User: What chemical problem does a binder face at this site on xanthine phosphoribosyltransferase from Bacillota?

Expert: The site mixes aromatic side chains with charged and polar groups across strands, loops and helices. A binder must cover the greasy patches without leaving polar groups stripped of water and unpaired. All structures and outcomes here are computed, not measured in an assay.

User: The target sequence is: MKLLEEIIQEKGKVKSEEIVDVSSFLNAQVDPKVMEALGKDFADFYADYDFDLFVTVETSGIAPSVFAALYANKPLIIIKKSLTEKDDPKFIQQSCFSFTKKNGYHLTVPKHLIEGKRVILLDDFLAKGSVVHNVDKLLTQANASLVATGICISKNFQPGYQMLVDEGHDLYCQAQIESIDVDSGIITFKS

The starting minibinder, our first lead, is: SDDFMGFASEKDAAEVAEALVEWILERYGPERAEAELRAELAIFGVDDPKDIERFLEVLEKYRR

Backbone model:
Amino acid sequence: MKLLEEIIQEKGKVKSEEIVDVSSFLNAQVDPKVMEALGKDFADFYADYDFDLFVTVETSGIAPSVFAALYANKPLIIIKKSLTEKDDPKFIQQSCFSFTKKNGYHLTVPKHLIEGKRVILLDDFLAKGSVVHNVDKLLTQANASLVATGICISKNFQPGYQMLVDEGHDLYCQAQIESIDVDSGIITFKS
Amino acid sequence: SDDFMGFASEKDAAEVAEALVEWILERYGPERAEAELRAELAIFGVDDPKDIERFLEVLEKYRR
């Protein structure tokens, strides 16, 4: 998606060979016109897919996912993160570990919203792919299925992209970063 | 989404290893712990044998 690549080059801040800061338009300050365009692109891409609903994980994936749900005429379910396990059978949970926070957490969703559903996951970033794996485990507990995964920005120099492809995931990434040159500030996308 | 960027220092790596091993053991028990630890390391792209050995040494300490 050329629009997203152009915005990343214009407004992204290169912090290292592995980090581009997109807080000015994606994950802190939300540009609604940009989010609408990203959401519409997802809706167009999935227009002929047979699925029941979208999911996203809080927080930064919500904005583009709401627009995708709007244009696709599908519900969106927001999977929540919790530090404490919810002892309530109305909820399904998946225990996860955060290398960054050095602790466990839980993905949590009301069971009745996803049970038996065919689901497309939308998220803002792909680096290691742990979110996709943990959402897949969560859905499996509910006898739901992960039909496809849509990502705004993938870091293809991280292991997640190729690992998910090799595992047979249906993966669509709007902007695929191949490399970051910290000295020049140039971001190279997959052509 | 969780965007792990690698270990900041040897101290950081040691703290992650202690926390992850404890979490693994609590969730899966000692018999499955090594297999589940290796799976988590692979998902997060920790593939250097020396780094993997660090985590396995911590696990072995908790088995004693």

What does p.Glu15Asp do to this binder?

Expert: Predicted binding is essentially unchanged. In the binder's first helix, Glu15 forms a salt bridge with target Lys102; the shorter Asp keeps only the packing. Elsewhere, binder Ser1 and Asp3 gain hydrogen bonds and Leu41 leaves target Phe99, to no net benefit. The starting design stays.

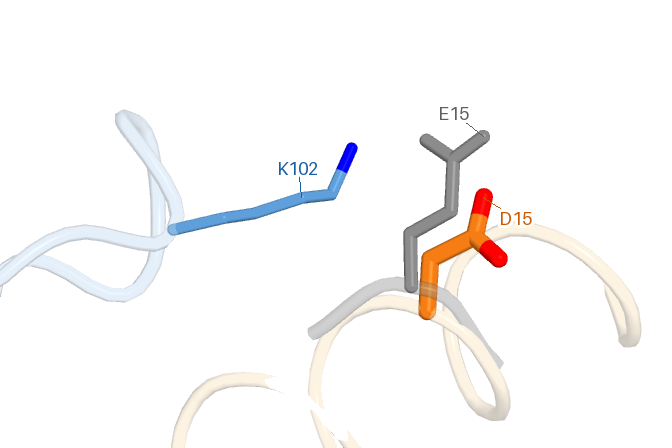
The p.Glu15Asp mutation beside Lys102, with the old side chain gray, the new one orange and target residues blue. Dashes in these pictures mark polar contacts in a single prediction; a bond that most other predictions lack is treated as absent in the text.

User: What about p.Trp23Asp, further along that helix?

Expert: This candidate is predicted to bind far worse and is dropped. Trp23 lies across target Ser95, Cys96, Phe97 and Gly104. With Asp, no reliable bound arrangement emerges, probably because a small charged group cannot replace that broad ring.

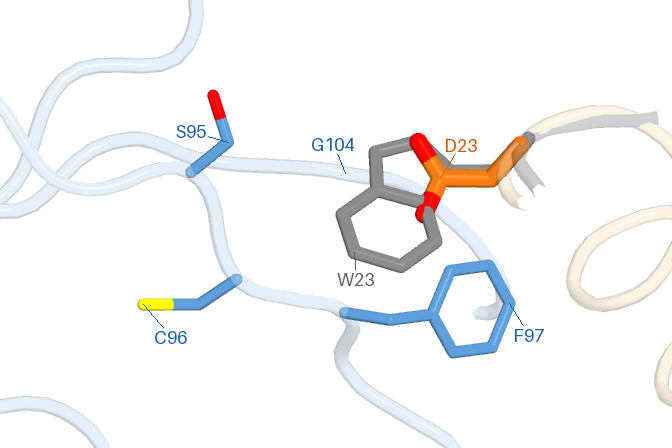
The p.Trp23Asp variant laid onto the earlier pose, with target Ser95, Cys96, Phe97 and Gly104.

User: And p.Glu40Ile, in the second helix?

Expert: Predicted binding is about the same, so Glu stays. It only grazes target Phe97 and Phe99, whereas Ile rests against Phe99. Binder Ser1 and Asp3 again gain hydrogen bonds, but the added contacts bring no clear advantage.

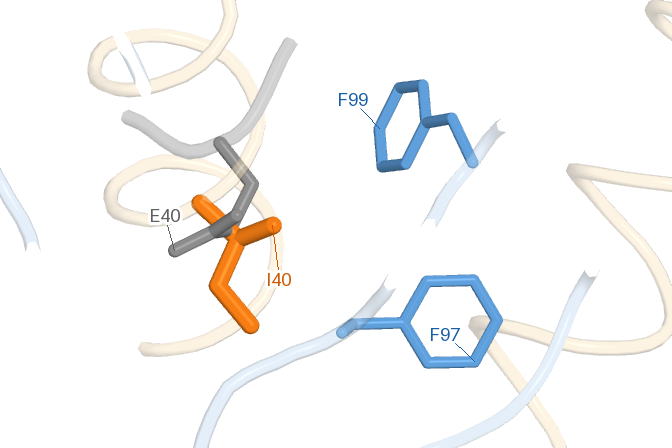
The p.Glu40Ile mutation with target Phe97 and Phe99.

User: How does p.Phe44His fare?

Expert: Predicted binding is much stronger, and this becomes the current lead. At this second-helix position, His keeps Phe's packing against target Phe99 and Ser130 and adds a hydrogen bond to the Phe97 backbone. Its ring nitrogen plausibly satisfies a polar group that Phe cannot. Binder Ser1 also gains hydrogen bonds to target Ser60, Asp124 and Phe125, while Met5 leaves target Glu18.

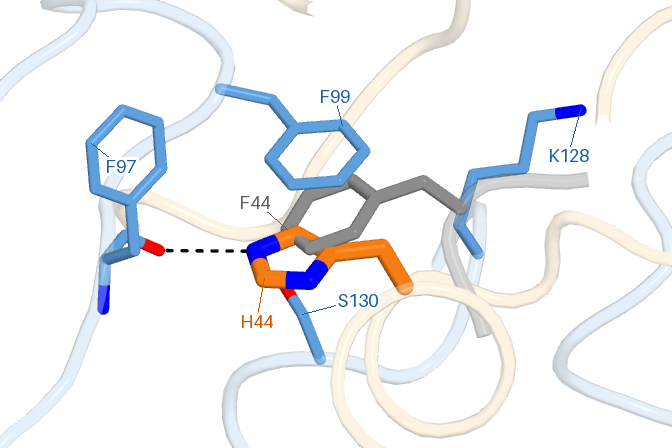
The p.Phe44His mutation with target Phe97, Phe99, Lys128 and Ser130.

User: With His44 in place, what does p.Ala19Asp do?

Expert: It is predicted to bind worse, so Ala stays. From the first helix, Ala19 touches target Phe97 and Lys102. Asp touches only the lysine, without forming a salt bridge. A poorly paired charge near an aromatic patch may be the cost.

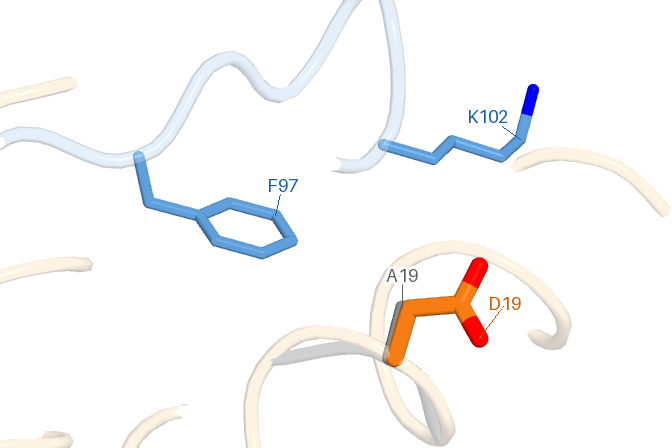
The p.Ala19Asp mutation with target Phe97 and Lys102.

User: What about p.Asp3Lys, in the binder's N-terminal loop?

Expert: Predicted binding is weaker, and Asp is retained. Asp3 hydrogen-bonds to the target backbone from Ala127 through Val131, as a carboxylate can when cradled by backbone NH groups. Lys cannot accept such bonds and finds no lasting contact. Binder Ser1 loses hydrogen bonds too, and new links from binder Arg27 to target Glu85 and binder Glu40 to target Phe97 do not compensate.

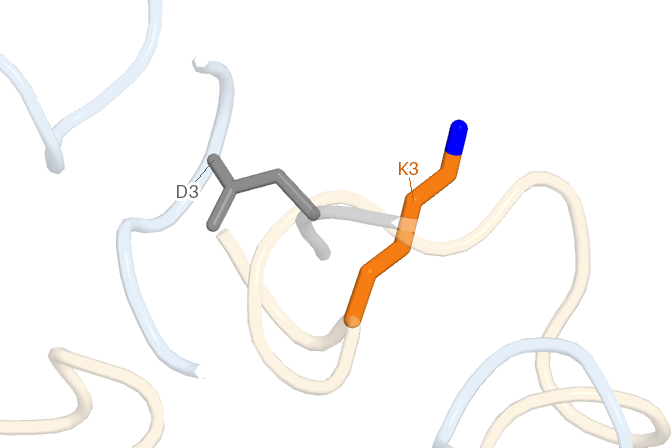
The p.Asp3Lys mutation, with the old binder laid onto the new pose and no target residue close enough to draw.

User: And its neighbour, with p.Phe4Met?

Expert: Predicted binding is reduced, so the current lead stands. Phe4 packs against target Phe99 and Lys128, while its backbone hydrogen-bonds to Lys128 and Ser130. Met holds no stable contact, and binder Ser1 and Asp3 lose bonds as well. The rigid ring may help seat the whole loop.

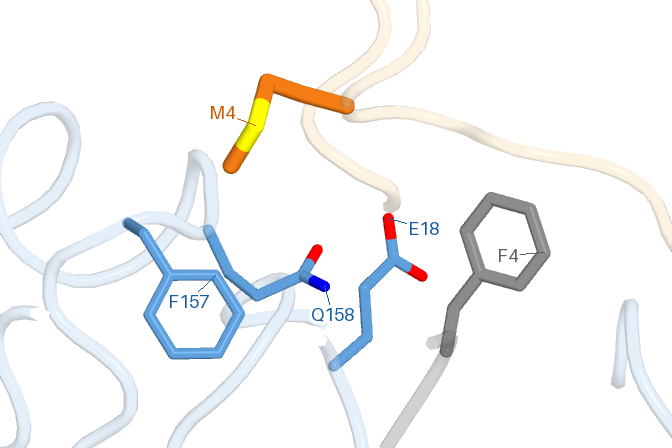
The p.Phe4Met mutation, with the old binder laid onto the new pose and target Glu18, Phe157 and Gln158 drawn.

User: How does p.Met5Asp compare?

Expert: It is predicted to bind better and becomes the current lead, with His44 retained. In the loop, Met5 lies against target Ala127 and Lys155, its backbone bonding to Gln158. Asp keeps that packing, forms a salt bridge with Lys155 and bonds to Gln158 through its side chain. These polar pairings likely outweigh the loss of binder Asp3's packing against target Ala127.

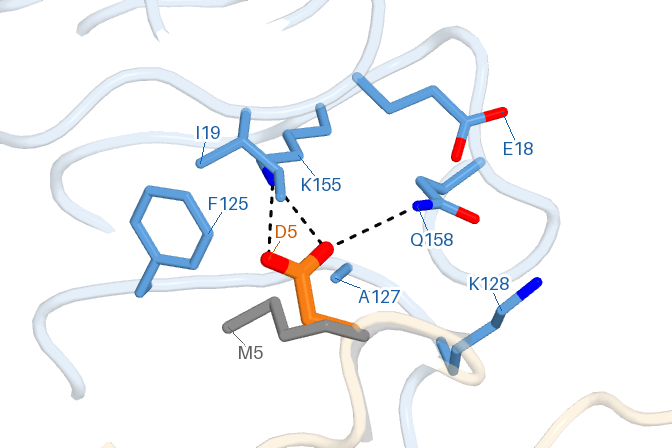
The p.Met5Asp mutation amid target residues including Ala127, Lys155 and Gln158.

User: What happens with the reversal p.His44Phe?

Expert: Predicted binding is far weaker, so His stays. Phe still packs against target Phe99 and Ser130, but the hydrogen bond to the Phe97 backbone disappears. With no other contact changing, this supports that bond as the source of histidine's advantage.

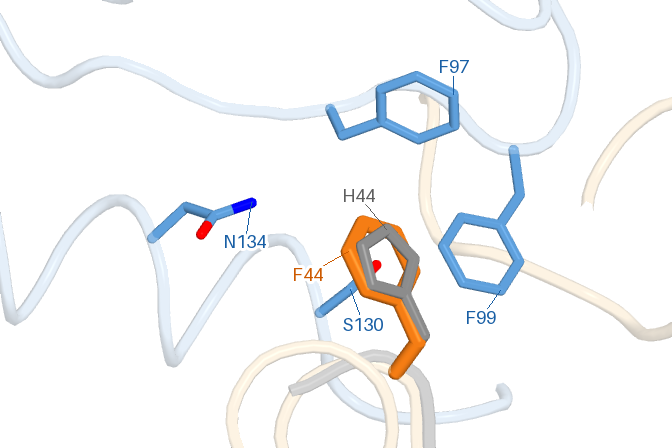
The p.His44Phe mutation with target Phe97, Phe99, Ser130 and Asn134.

User: What does p.Glu15Asp do in this newer background?

Expert: Predicted binding is again about unchanged, and Glu remains. Asp still touches target Lys102 but loses the salt bridge, which apparently contributes little, perhaps because water competes for both charges.

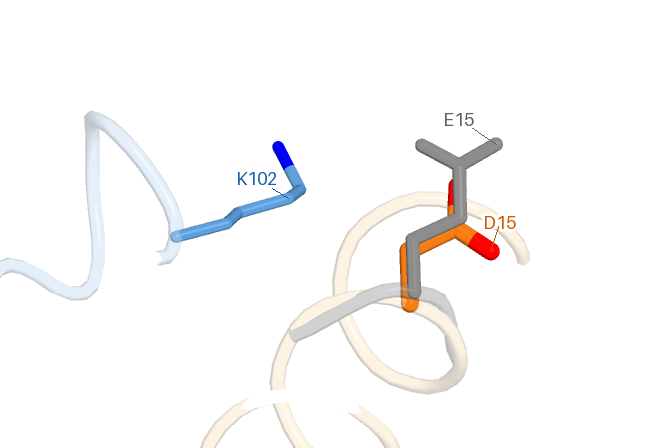
The p.Glu15Asp mutation beside target Lys102.

User: And p.Phe4Thr?

Expert: This candidate is predicted to bind worse and is set aside. Thr touches target Thr100 but gives up Phe4's packing and backbone bonds. Binder Ser1 and Asp3 lose contacts too, although Val46 reaches target Phe99. Neither flexible Met nor small Thr seems able to seat the loop like the ring.

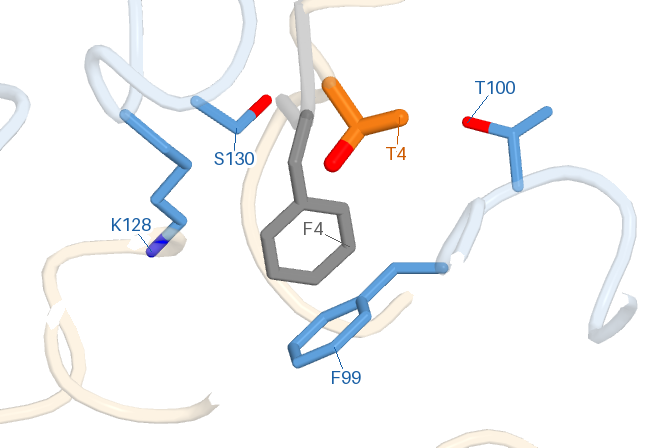
The p.Phe4Thr mutation with target Phe99, Thr100, Lys128 and Ser130.

User: What about p.Ala19Tyr?

Expert: Predicted binding is much the same, so Ala is kept. In the current lead it touches only target Lys102, while Tyr also reaches Phe97. There is evidently room here, suggesting that Asp's difficulty is charge rather than size.

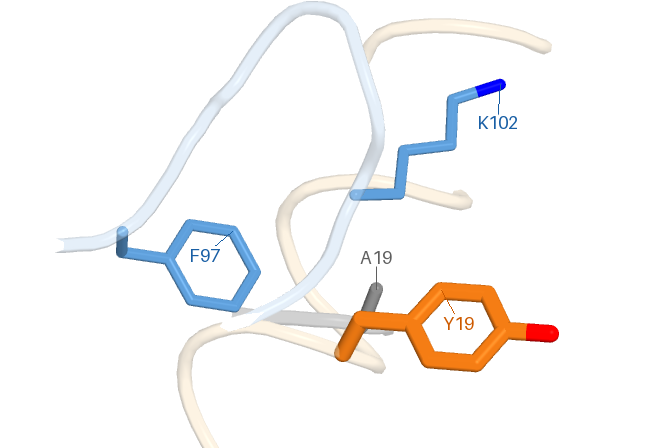
The p.Ala19Tyr mutation with target Phe97 and Lys102.

User: How does p.Arg27Lys fare?

Expert: Predicted binding is effectively unchanged, and Arg stays. From the first helix it hydrogen-bonds to target Ser95, which Lys merely brushes. That bond appears dispensable.

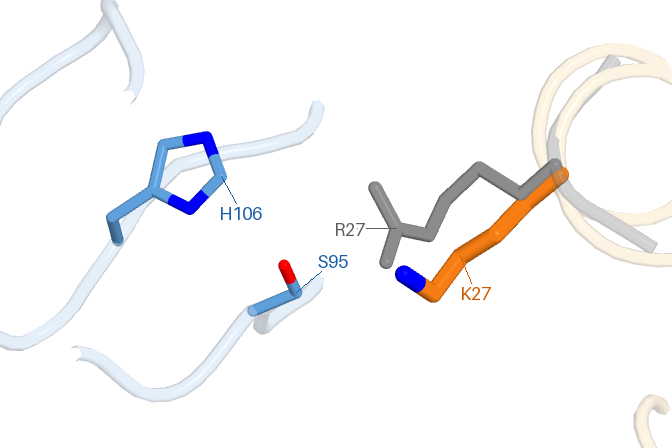
The p.Arg27Lys mutation with target Ser95 and His106.

User: And p.Asp5Tyr?

Expert: It is predicted to bind far worse, so Asp remains. Tyr contacts target Ile19 and bonds to Gln158 through its backbone, but forfeits the Lys155 salt bridge and Ala127 packing. Binder Asp3 gains target Ala127 but loses Val131, Ser1 loses packing on target Phe125, and a new bond from binder Glu40 to target Phe97 does not compensate. Like Met, Tyr lacks the charge to pair with Lys155, and its bulk may also displace the loop.

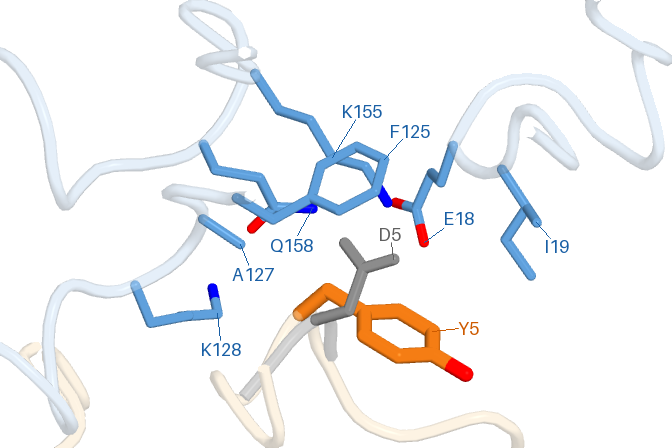
The p.Asp5Tyr mutation amid target residues including Ile19, Ala127, Lys155 and Gln158.

User: What does p.Val16Tyr do?

Expert: Predicted binding is greatly reduced, and Val is kept. At this first-helix position, both residues pack against target Phe99 and Lys102, so the local contacts do not explain the drop. Crowding may shift the binder, since its Asp3 loses target Val131 while gaining packing on Lys128, and its Asp5 leaves target Ala127.

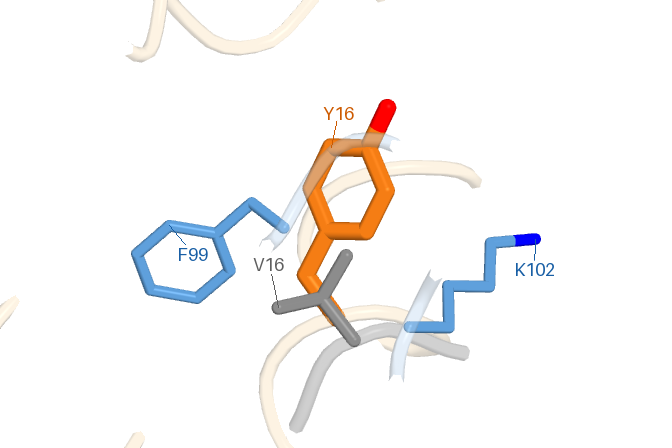
The p.Val16Tyr mutation with target Phe99 and Lys102.

User: Which design is best overall?

Expert: The one carrying p.Met5Asp+p.Phe44His, which is predicted to bind far better than the starting design, with a confidently modelled interface.

Its sequence is: SDDFDGFASEKDAAEVAEALVEWILERYGPERAEAELRAELAIHGVDDPKDIERFLEVLEKYRR

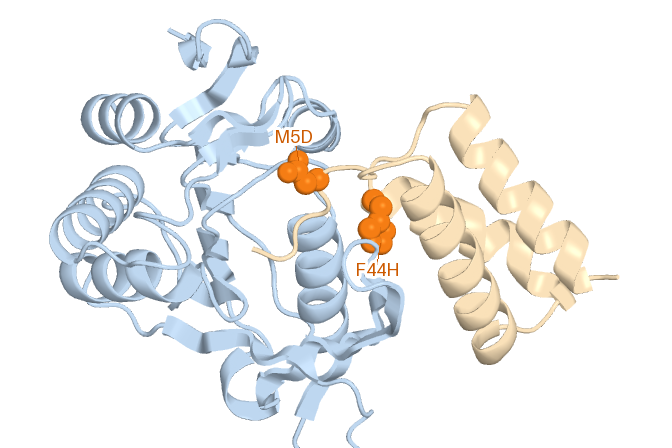
The final complex, with the target pale blue, the binder pale orange and the side chains that differ from the start as orange spheres.

User: What does this target want from a binder?

Expert: The predictions favor nonpolar cover for target Phe97 and Phe99, combined with well-placed polar partners. On the binder's helices, that means a broad aromatic at 23, a compact side chain like Val at 16, and His at 44 to pack while bonding to the target's Phe97 backbone. In the binder's loop, they favor Asp3 against the target backbone from Ala127 to Val131, Phe4 against target Phe99 and Lys128, and Asp5 paired with target Lys155 and Gln158.

Binder positions 15, 27 and 40 tolerate the replacements tried, and 19 accepts Tyr, all without predicted gain. The predictions argue against Asp at 19 or 23, Lys at 3, Tyr at 5 or 16, trading the ring at 4 for Met or Thr, and giving up the hydrogen-bonding ring at 44.